A binder for this site on a Xanthomonadaceae polyisoprenoid-binding protein faces a mixed chemical problem. Tryptophans and aliphatic side chains offer a greasy surface to cover, but among them lie charged residues, serines and loop backbone, whose polar groups need partners if they lose their water.

Target sequence: MHLHRQRPTRWVAVLAAFCAVAAGCAQMPSRPATTAPSVAGAAMPSAPPAHPDARSHAIDPVHSRIAIAVDHAGFSKAIGTVSGTTGTLQLVPGSWEGAHVEARIPLSRLDFGDEAWNRAIAARGLLDTGRHPEAVFRSTRIEPLDAGRARIHGELTLQGMTRDVVLEAVRNAERRYPLPPFRHTVGFSATTTLSRAEFGSTAWSSLVGDAVEVRIELEAAR

Starting minibinder: GIADEIKDAIEARDAFRLIADLYEYHDLYHAGRAKEKLEDVEAIIDEGFANNPKVRDEILGFLRS

The predicted pose of the binder on its target:
């Protein structure tokens, strides 16, 4: 089974792997249309820090972006983005000690730049965003590689299924933001590659690839 | 109609557009509202994917589900 082994793809790919749930055939109640997503993710309470020196940061949904790429019939990669990720990031300043992340990814905001593509990907045979509007990631272990890089082990819940994933992360910056109110801000880039079949997404396998490349650009502030 | 849109998606080699059109047809068909007969859509798929039986069989399986 190919789970946590993701040698770094040298390209950044986005965490919000939109794997369609192949088993979305049951007539489940859909989420109410357009409950404002601003409610659930704005200031989620975080667990107490595991390390006494860790500081809690709020993920910035405006300046954080997730991009995904999936094979389009063998010709190219279809590229989409998700805005609006919320959550918390705990980190000892200048260190990976005590690091913990929880993120909520609003899959309804995924955009491939084409209305028909967005409908296809949101459909019951692919992402089924009506039944599963949100992906959730929780880190479980941080594996430092050096001061600026780490593997982030965690659990991704996508399409109602939870799987272990590993993110290859780079800490880009950690300092006060250059605009008022000058909040302490951390910036990260991360990548992973997911198998959509591991999340139960097997529909259209002859047309849409199994590997979903994920690139994350994230800012979080306190 | 939707059959023409399916042909257009095949000619454009646009897998996501094709998938979207197939879901739309499937929903209309099972609601008793499809303008095109299933056999006519199947013929489009048979012709469009004559040289790609894996894709053809997946689409035909979907249409018949």
């Amino acid at each position: 089974m190919h789970l946590h082994r993701q040698r770094p793809t040298r390209w950044v790919a986005v965490l919000a792997a939109f794997c369609a749930v192949a088993a979305g055939c049951a007539q489940m109640p859909s989420r109410p249309a357009t409950t404002a997503p601003s409610v659930a993710g704005a200031a989620m309470p975080s667990a107490p820090p595991a390390h006494p020196d860790a500081r809690s940061h709020a993920i910035d949904p405006v300046h954080s972006r997730i991009a995904i790429a999936v094979d389009h019939a063998g010709f190219s990669k279809a590229i989409g983005t998700v805005s609006g990720t919320t959550g918390t990031l705990q980190l000892v300043p200048g260190s990976w000690e005590g690091a913990h992340v929880e993120a909520r990814i609003p899959l309804s905001r995924l955009d491939f730049g084409d209305e028909a593509w967005n409908r296809a990907i949101a459909a019951r045979g692919l992402l089924d965003t009506g039944r599963h509007p949100e992906a959730v990631f929780r880190s479980t272990r941080i594996e430092p590689l050096d001061a600026g890089r780490a593997r982030i082990h965690g659990e991704l819940t996508l399409q109602g299924m939870t799987r272990d994933v590993v993110l290859e992360a780079v800490r880009n910056a950690e300092r006060r933001y250059p605009l008022p109110p000058f909040r302490h801000t951390v910036g990260f880039s991360a990548t992973t590659t997911l198998s959509r079949a591991e999340f139960g997404s097997t529909a259209w396998s002859s047309l849409v690839g199994d590997a979903v490349e994920v690139r994350i650009e994230l800012e979080a502030a306190r | 109609g939707i059959a023409d849109e399916i042909k257009d998606a095949i000619e454009a080699r646009d897998a996501f557009r094709l998938i979207a059109d197939l879901y739309e047809y499937h929903d209309l068909y099972h609601a008793g509202r499809a303008k095109e007969k299933l056999e006519d859509v199947e013929a489009i798929i048979d012709e469009g994917f004559a040289n790609n039986p894996k894709v053809r069989d997946e689409i035909l399986g979907f249409l018949r589900s």

Nothing here has been assayed: all structures and effects on binding are a model's predictions. Each mutant is made from the template, the best design so far, and compared with it. Replacements are always in the 65-residue binder, and any higher residue number belongs to the target.

At the start, the binder's helix 2 lies against the target's H72, W117, A120, W204 and L207, while helix 4 meets the target loop from W204 to L207.

## Mutant 1

In the D14I/F16Q/L18M/E58K variant, predicted recognition of the target is far poorer. No reliable pose emerges, so only the old contacts offer clues. Binder F16 sits among W117, A120, I121 and V208, nonpolar company for a glutamine. D14 hydrogen-bonds to W117, which isoleucine's side chain cannot do, and E58 bonds to the W204–S206 backbone, where lysine reverses its charge. L18 has no lasting contact.

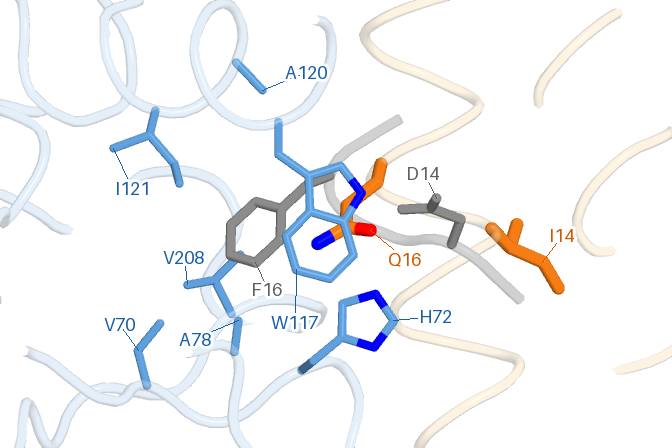
F16Q and D14I overlaid on the template's pose near target H72, W117 and I121, with old side chains gray, new ones orange and target residues blue. In every panel, a dashed line is a polar contact in that particular model; only those that persist from model to model count as bonds in the text.

## Mutant 2

On this prediction, R13M/A20R/L22K/I59L would make binding much weaker, and the model cannot place the binder with confidence. Binder A20 rests on A120 and L22 on W204, so long, positive side chains may be awkward at these nonpolar contacts. R13 and I59 only graze the target.

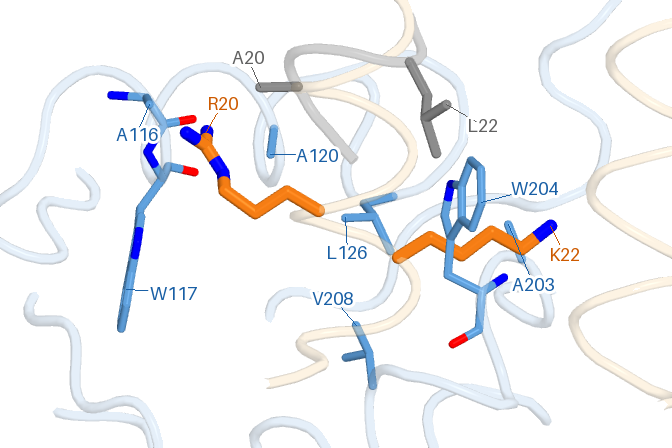
A20R and L22K overlaid on the template's pose near target A120 and W204.

## Mutant 3

If D14E/A15P/I59V/F62L is tested, it is expected to come out far behind the template. Its pose is uncertain. Binder A15, early in helix 2, hydrogen-bonds to H72 through its backbone, and proline, rigid and lacking an amide hydrogen, could disturb that arrangement. F62L also removes an aromatic ring from W204.

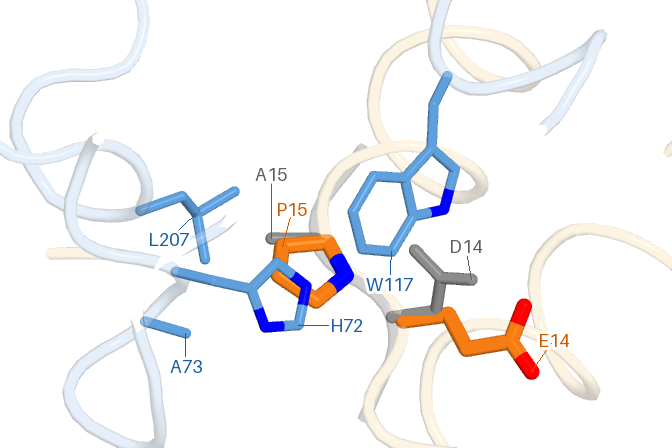
A15P and D14E overlaid on the template's pose near target H72, W117 and L207.

## Mutant 4

With D14E/F62L in place, the binder underperforms the template by a wide predicted margin, again without a trustworthy pose. Proline is therefore not needed for such a loss. Both replacements look conservative, yet a longer acid may sit differently against W117, and leucine offers W204 less surface than phenylalanine. Their effects cannot be separated.

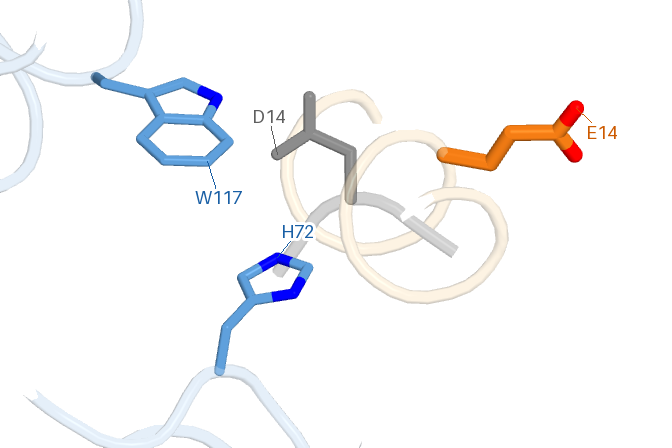
D14E overlaid on the template's pose beside target H72 and W117.

## Mutant 5

Carrying D14H/A15S/L22V/K54S, the design is predicted to be a much weaker binder than the template. The model finds no convincing pose. Histidine replaces the carboxylate beside W117, serine adds polarity against H72 and L207, and shorter side chains at binder positions 22 and 54 may no longer reach W204 and S206.

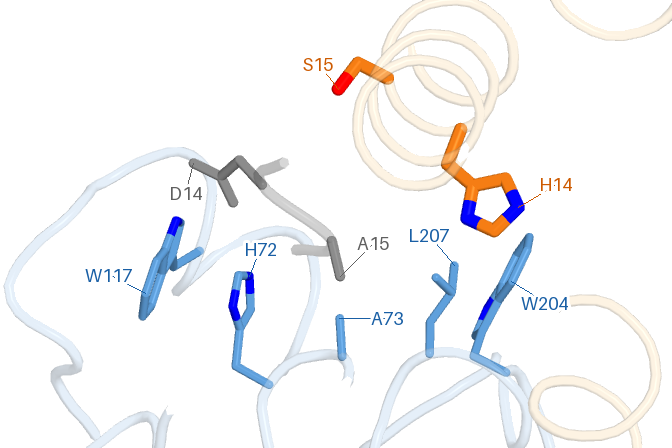
D14H and A15S overlaid on the template's pose near target H72, W117 and L207.

## Mutant 6

Against the target, the A15K/A20D form is computed to perform better than the template. Binder K15 hydrogen-bonds to the backbone of L207 and still lies against that residue, while the alanine's bond to H72 goes, as does F16's contact with H72. D20 keeps the contact with A120, adds A116 and R119, and forms a salt bridge with R119. Both new charges find polar partners, which plausibly explains the gain. This mutant becomes the template.

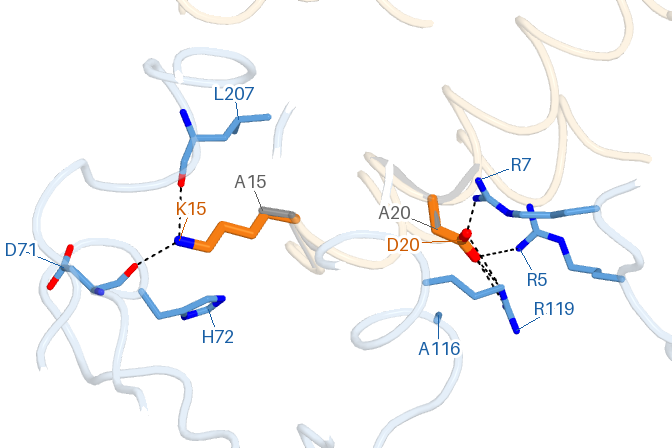
A15K and A20D near target H72, R119 and L207, with the old binder overlaid on the new pose.

## Mutant 7

In the R17D/Y23E/H26Q/D27N variant, modelled recognition is much poorer, with no dependable pose. Along helix 2, binder Y23 loses the ring that lies on A123, R124 and W204, and D27 loses the charge that pairs with R124. R17, resting on A116, turns acidic, while H26 has little contact to lose. No single cause stands out.

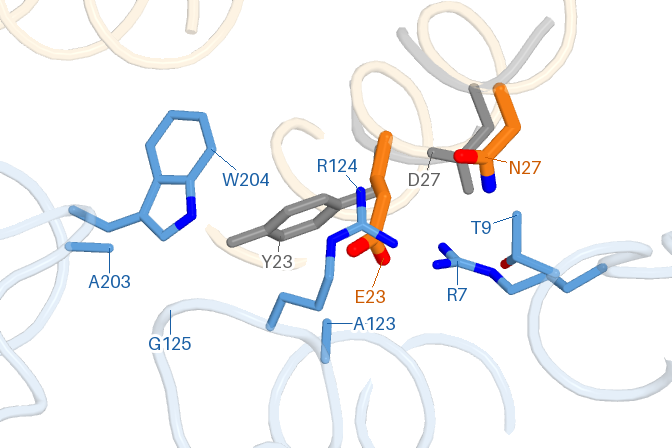
Y23E and D27N overlaid on the template's pose near target A123, R124 and W204.

## Mutant 8

E5P/R13Y/Y23F/E58R would, on this prediction, weaken binding greatly. The pose is unresolved. Proline enters helix 1, where binder E5 pairs with the target's R5, and phenylalanine lacks the hydroxyl with which Y23 can bond to W204. Arginine at position 58 cannot accept hydrogen bonds from the target loop as glutamate can, echoing mutant 1.

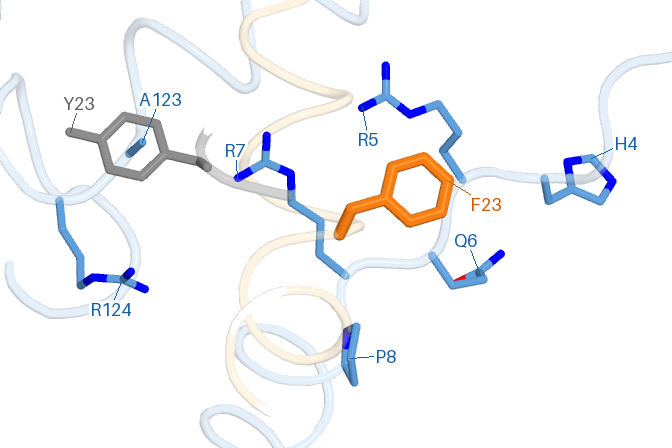
Y23F overlaid on the template's pose near target A123 and R124.

## Mutant 9

Should I2V/E5D/I19N/E24R be tested, the model expects it to trail the template badly, and offers no firm pose. Binder I19 is the natural suspect: it nestles against A120, W204 and L207, where asparagine would bury a polar amide. E5D also shortens the partner of the target's R5, whereas I2 and E24 have little or no contact.

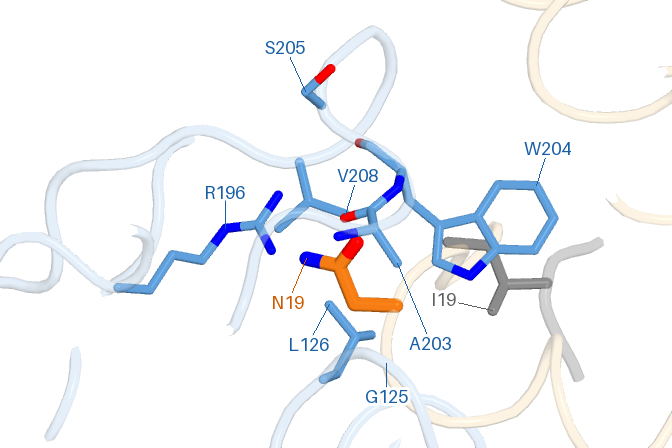
I19N overlaid on the template's pose near target W204 and V208.

## Mutant 10

With D14S/E24D in place, the binder is predicted to fall well short of the template. Here a pose is available. Binder S14 loses the hydrogen bond to W117 and holds no other contact. D24 gains a salt bridge with the target's R5, but D27 loses its own with R124. Serine may be too short, or too weak an acceptor, to stand in for aspartate.

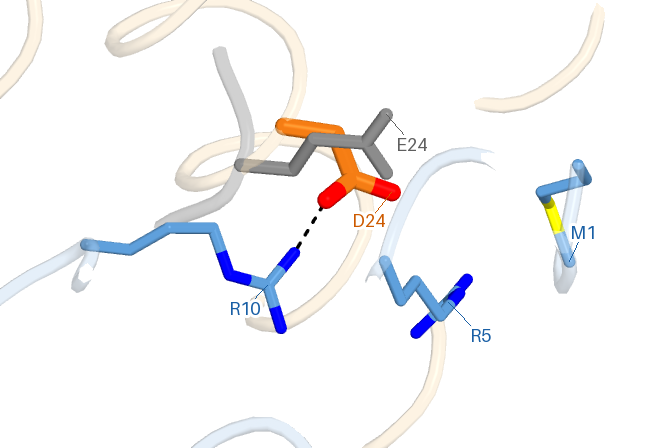
E24D with target M1, R5 and R10.

## Mutant 11

Carrying Y23N/D46R/F49Y/G61E, the design is predicted to be a stronger binder than the template. Binder N23 merely brushes A123 and W204, giving up the tyrosine's packing and hydrogen bond, and the other positions have no persistent contact before or after. The contacts do not explain the gain, though replacing glycine might steady helix 4. Y23 is evidently dispensable in this combination, and all four replacements enter the template.

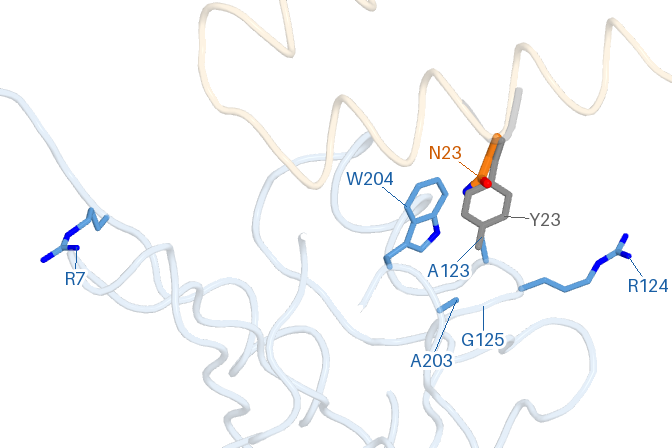
Y23N near target A123, R124 and W204.

## Mutant 12

The D21A/E24R/R33L/V41I form performs better against the target than the template does, by prediction. Binder positions 21, 33 and 41 stay off the interface, and R24 comes near R119, a like charge that should repel it. Any benefit may lie within the binder, since alanine favors a helix more than aspartate does, but that is conjecture. This becomes the template, and E24R now looks an unlikely sole cause of mutant 9's loss.

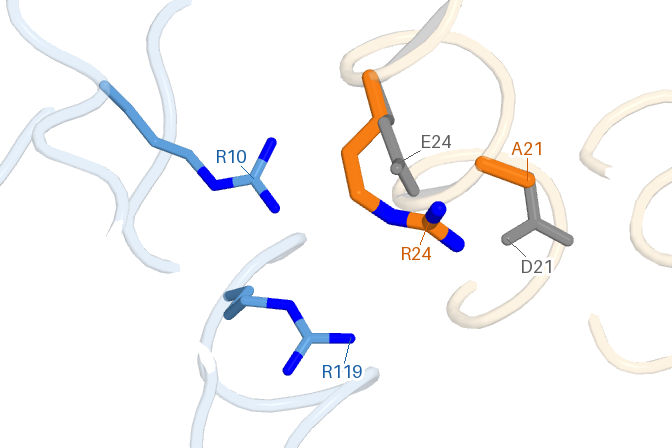
E24R and D21A with target R10 and R119, the old binder overlaid on the new pose.

## Mutant 13

In the F16L/D20A/R24E/I41V variant, recognition is predicted to be far poorer. Binder L16 still touches W117 and I121 but no longer reaches A120 or V208. A20 lies on A116 and A120, without the salt bridge to R119. Removing the like charge at position 24 does not rescue the mutant, suggesting that the ring, the salt bridge or both matter more. Position 41 remains out of contact.

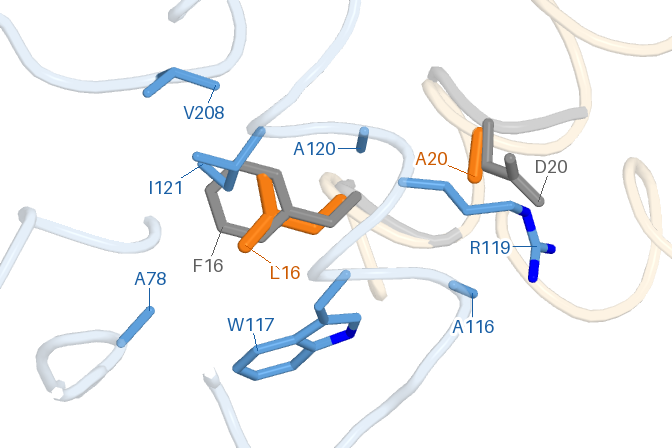
F16L and D20A among target W117, R119, A120, I121 and V208.

## Mutant 14

On this prediction, K15I/F16Y/L22Y/E58A would leave binding much weaker, with no credible pose. Isoleucine cannot make the bonds that binder K15 now forms with the D71 and L207 backbone, nor can alanine supply E58's bonds to the target loop. Tyrosine brings a hydroxyl into F16's nonpolar surroundings and extra bulk to L22's place on W204.

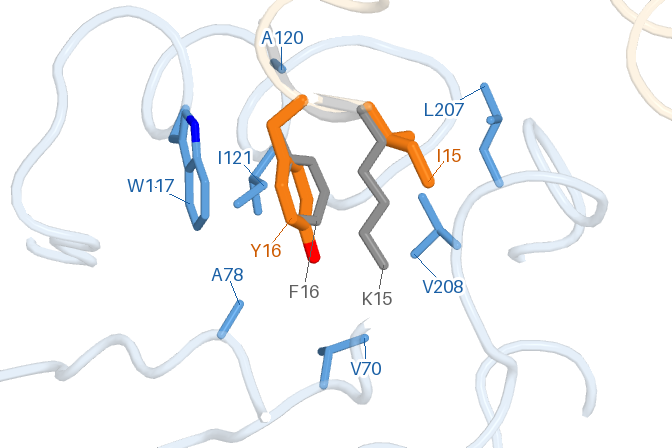
F16Y and K15I overlaid on the template's pose near target W117, I121 and L207.

## Mutant 15

If D14E/R24M/K54R/V55A is tested, it should, by the model, finish far behind the template. Binder E14 keeps the hydrogen bond to W117, and M24 drops the like charge. R54 gains a bond to S205 and contact with S206, but A55 scarcely reaches S206 and L207, which valine covers. The pose shifts, bringing binder Y49 onto L207. Lost packing at position 55 may be responsible; new contacts alone do not guarantee a gain.

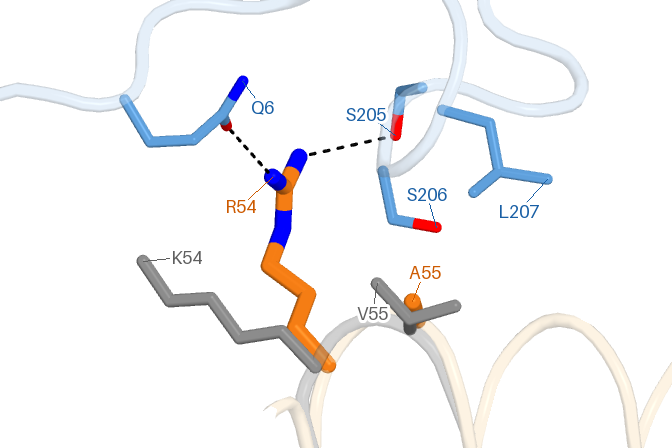
K54R and V55A beside target S205, S206 and L207.

## Mutant 16

With K15A/D20A/A21D/E61G in place, the binder is computed to underperform the template heavily. All four restore starting residues. Binder A15 recovers its backbone bond to H72, and F16 and D14 regain some packing, but the bonds to the D71 and L207 backbone and the R119 salt bridge vanish. This supports the reading of mutant 6, although positions 21 and 61 may contribute from outside the interface.

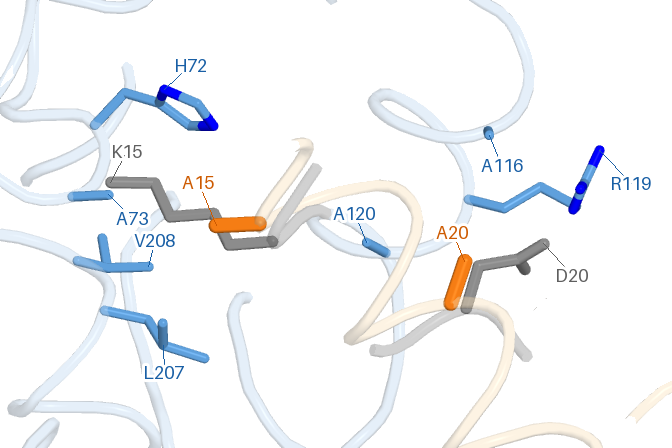
K15A and D20A near target H72, R119 and L207.

## Mutant 17

Carrying E58A/F62Y, the design is predicted to be a weaker binder than the template. Binder Y62 lies on W204 as phenylalanine does, whereas A58 loses the hydrogen bonds to the W204–S206 loop and only grazes S206. The missing carboxylate is the likelier cause, though the added hydroxyl is not tested alone.

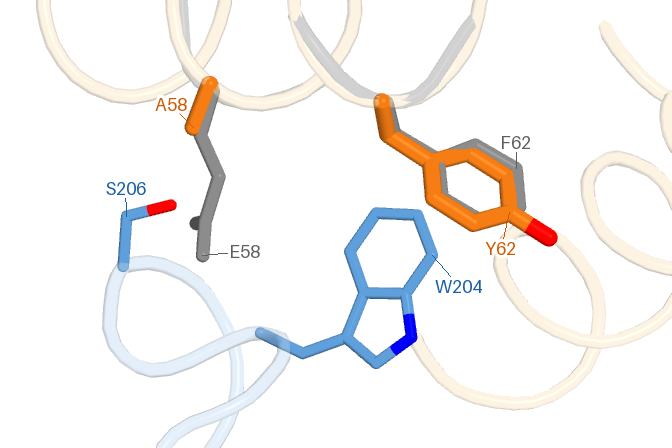
E58A and F62Y beside target W204 and S206, with the old binder overlaid on the new pose.

## What the target asks for

The best design is mutant 12, which accumulates A15K/A20D, Y23N/D46R/F49Y/G61E and D21A/E24R/R33L/V41I. Its modelled interface is confident, and its predicted binding is far better than the starting design's.

Final sequence: GIADEIKDAIEARDKFRLIDALNRYHDLYHAGLAKEKLEDIEAIIREGYANNPKVRDEILEFLRS

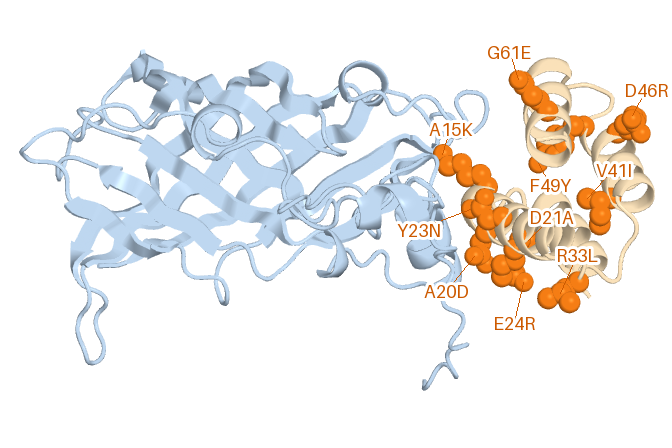
The final complex, with the target pale blue, the binder pale orange and side chains that differ from the start as orange spheres.

The predictions favor a nonpolar center: phenylalanine at binder position 16 against W117, A120, I121 and V208; isoleucine at 19 between A120, W204 and L207; leucine at 22 and an aromatic ring at 62 on W204; and valine at 55 on S206 and L207.

Around it, they favor polar side chains with specific partners. Binder D14 bonds to W117, K15 to the D71 and L207 backbone, and E58 to the W204–S206 loop, while R17 and D20 form salt bridges with D114 and R119. Position 23 need not be aromatic.

They disfavor shrinking the nonpolar center or making it polar, removing these hydrogen bonds and charge pairs, and assuming that a similar residue will do at position 14. Since every mutant combines replacements, each positional preference remains an inference.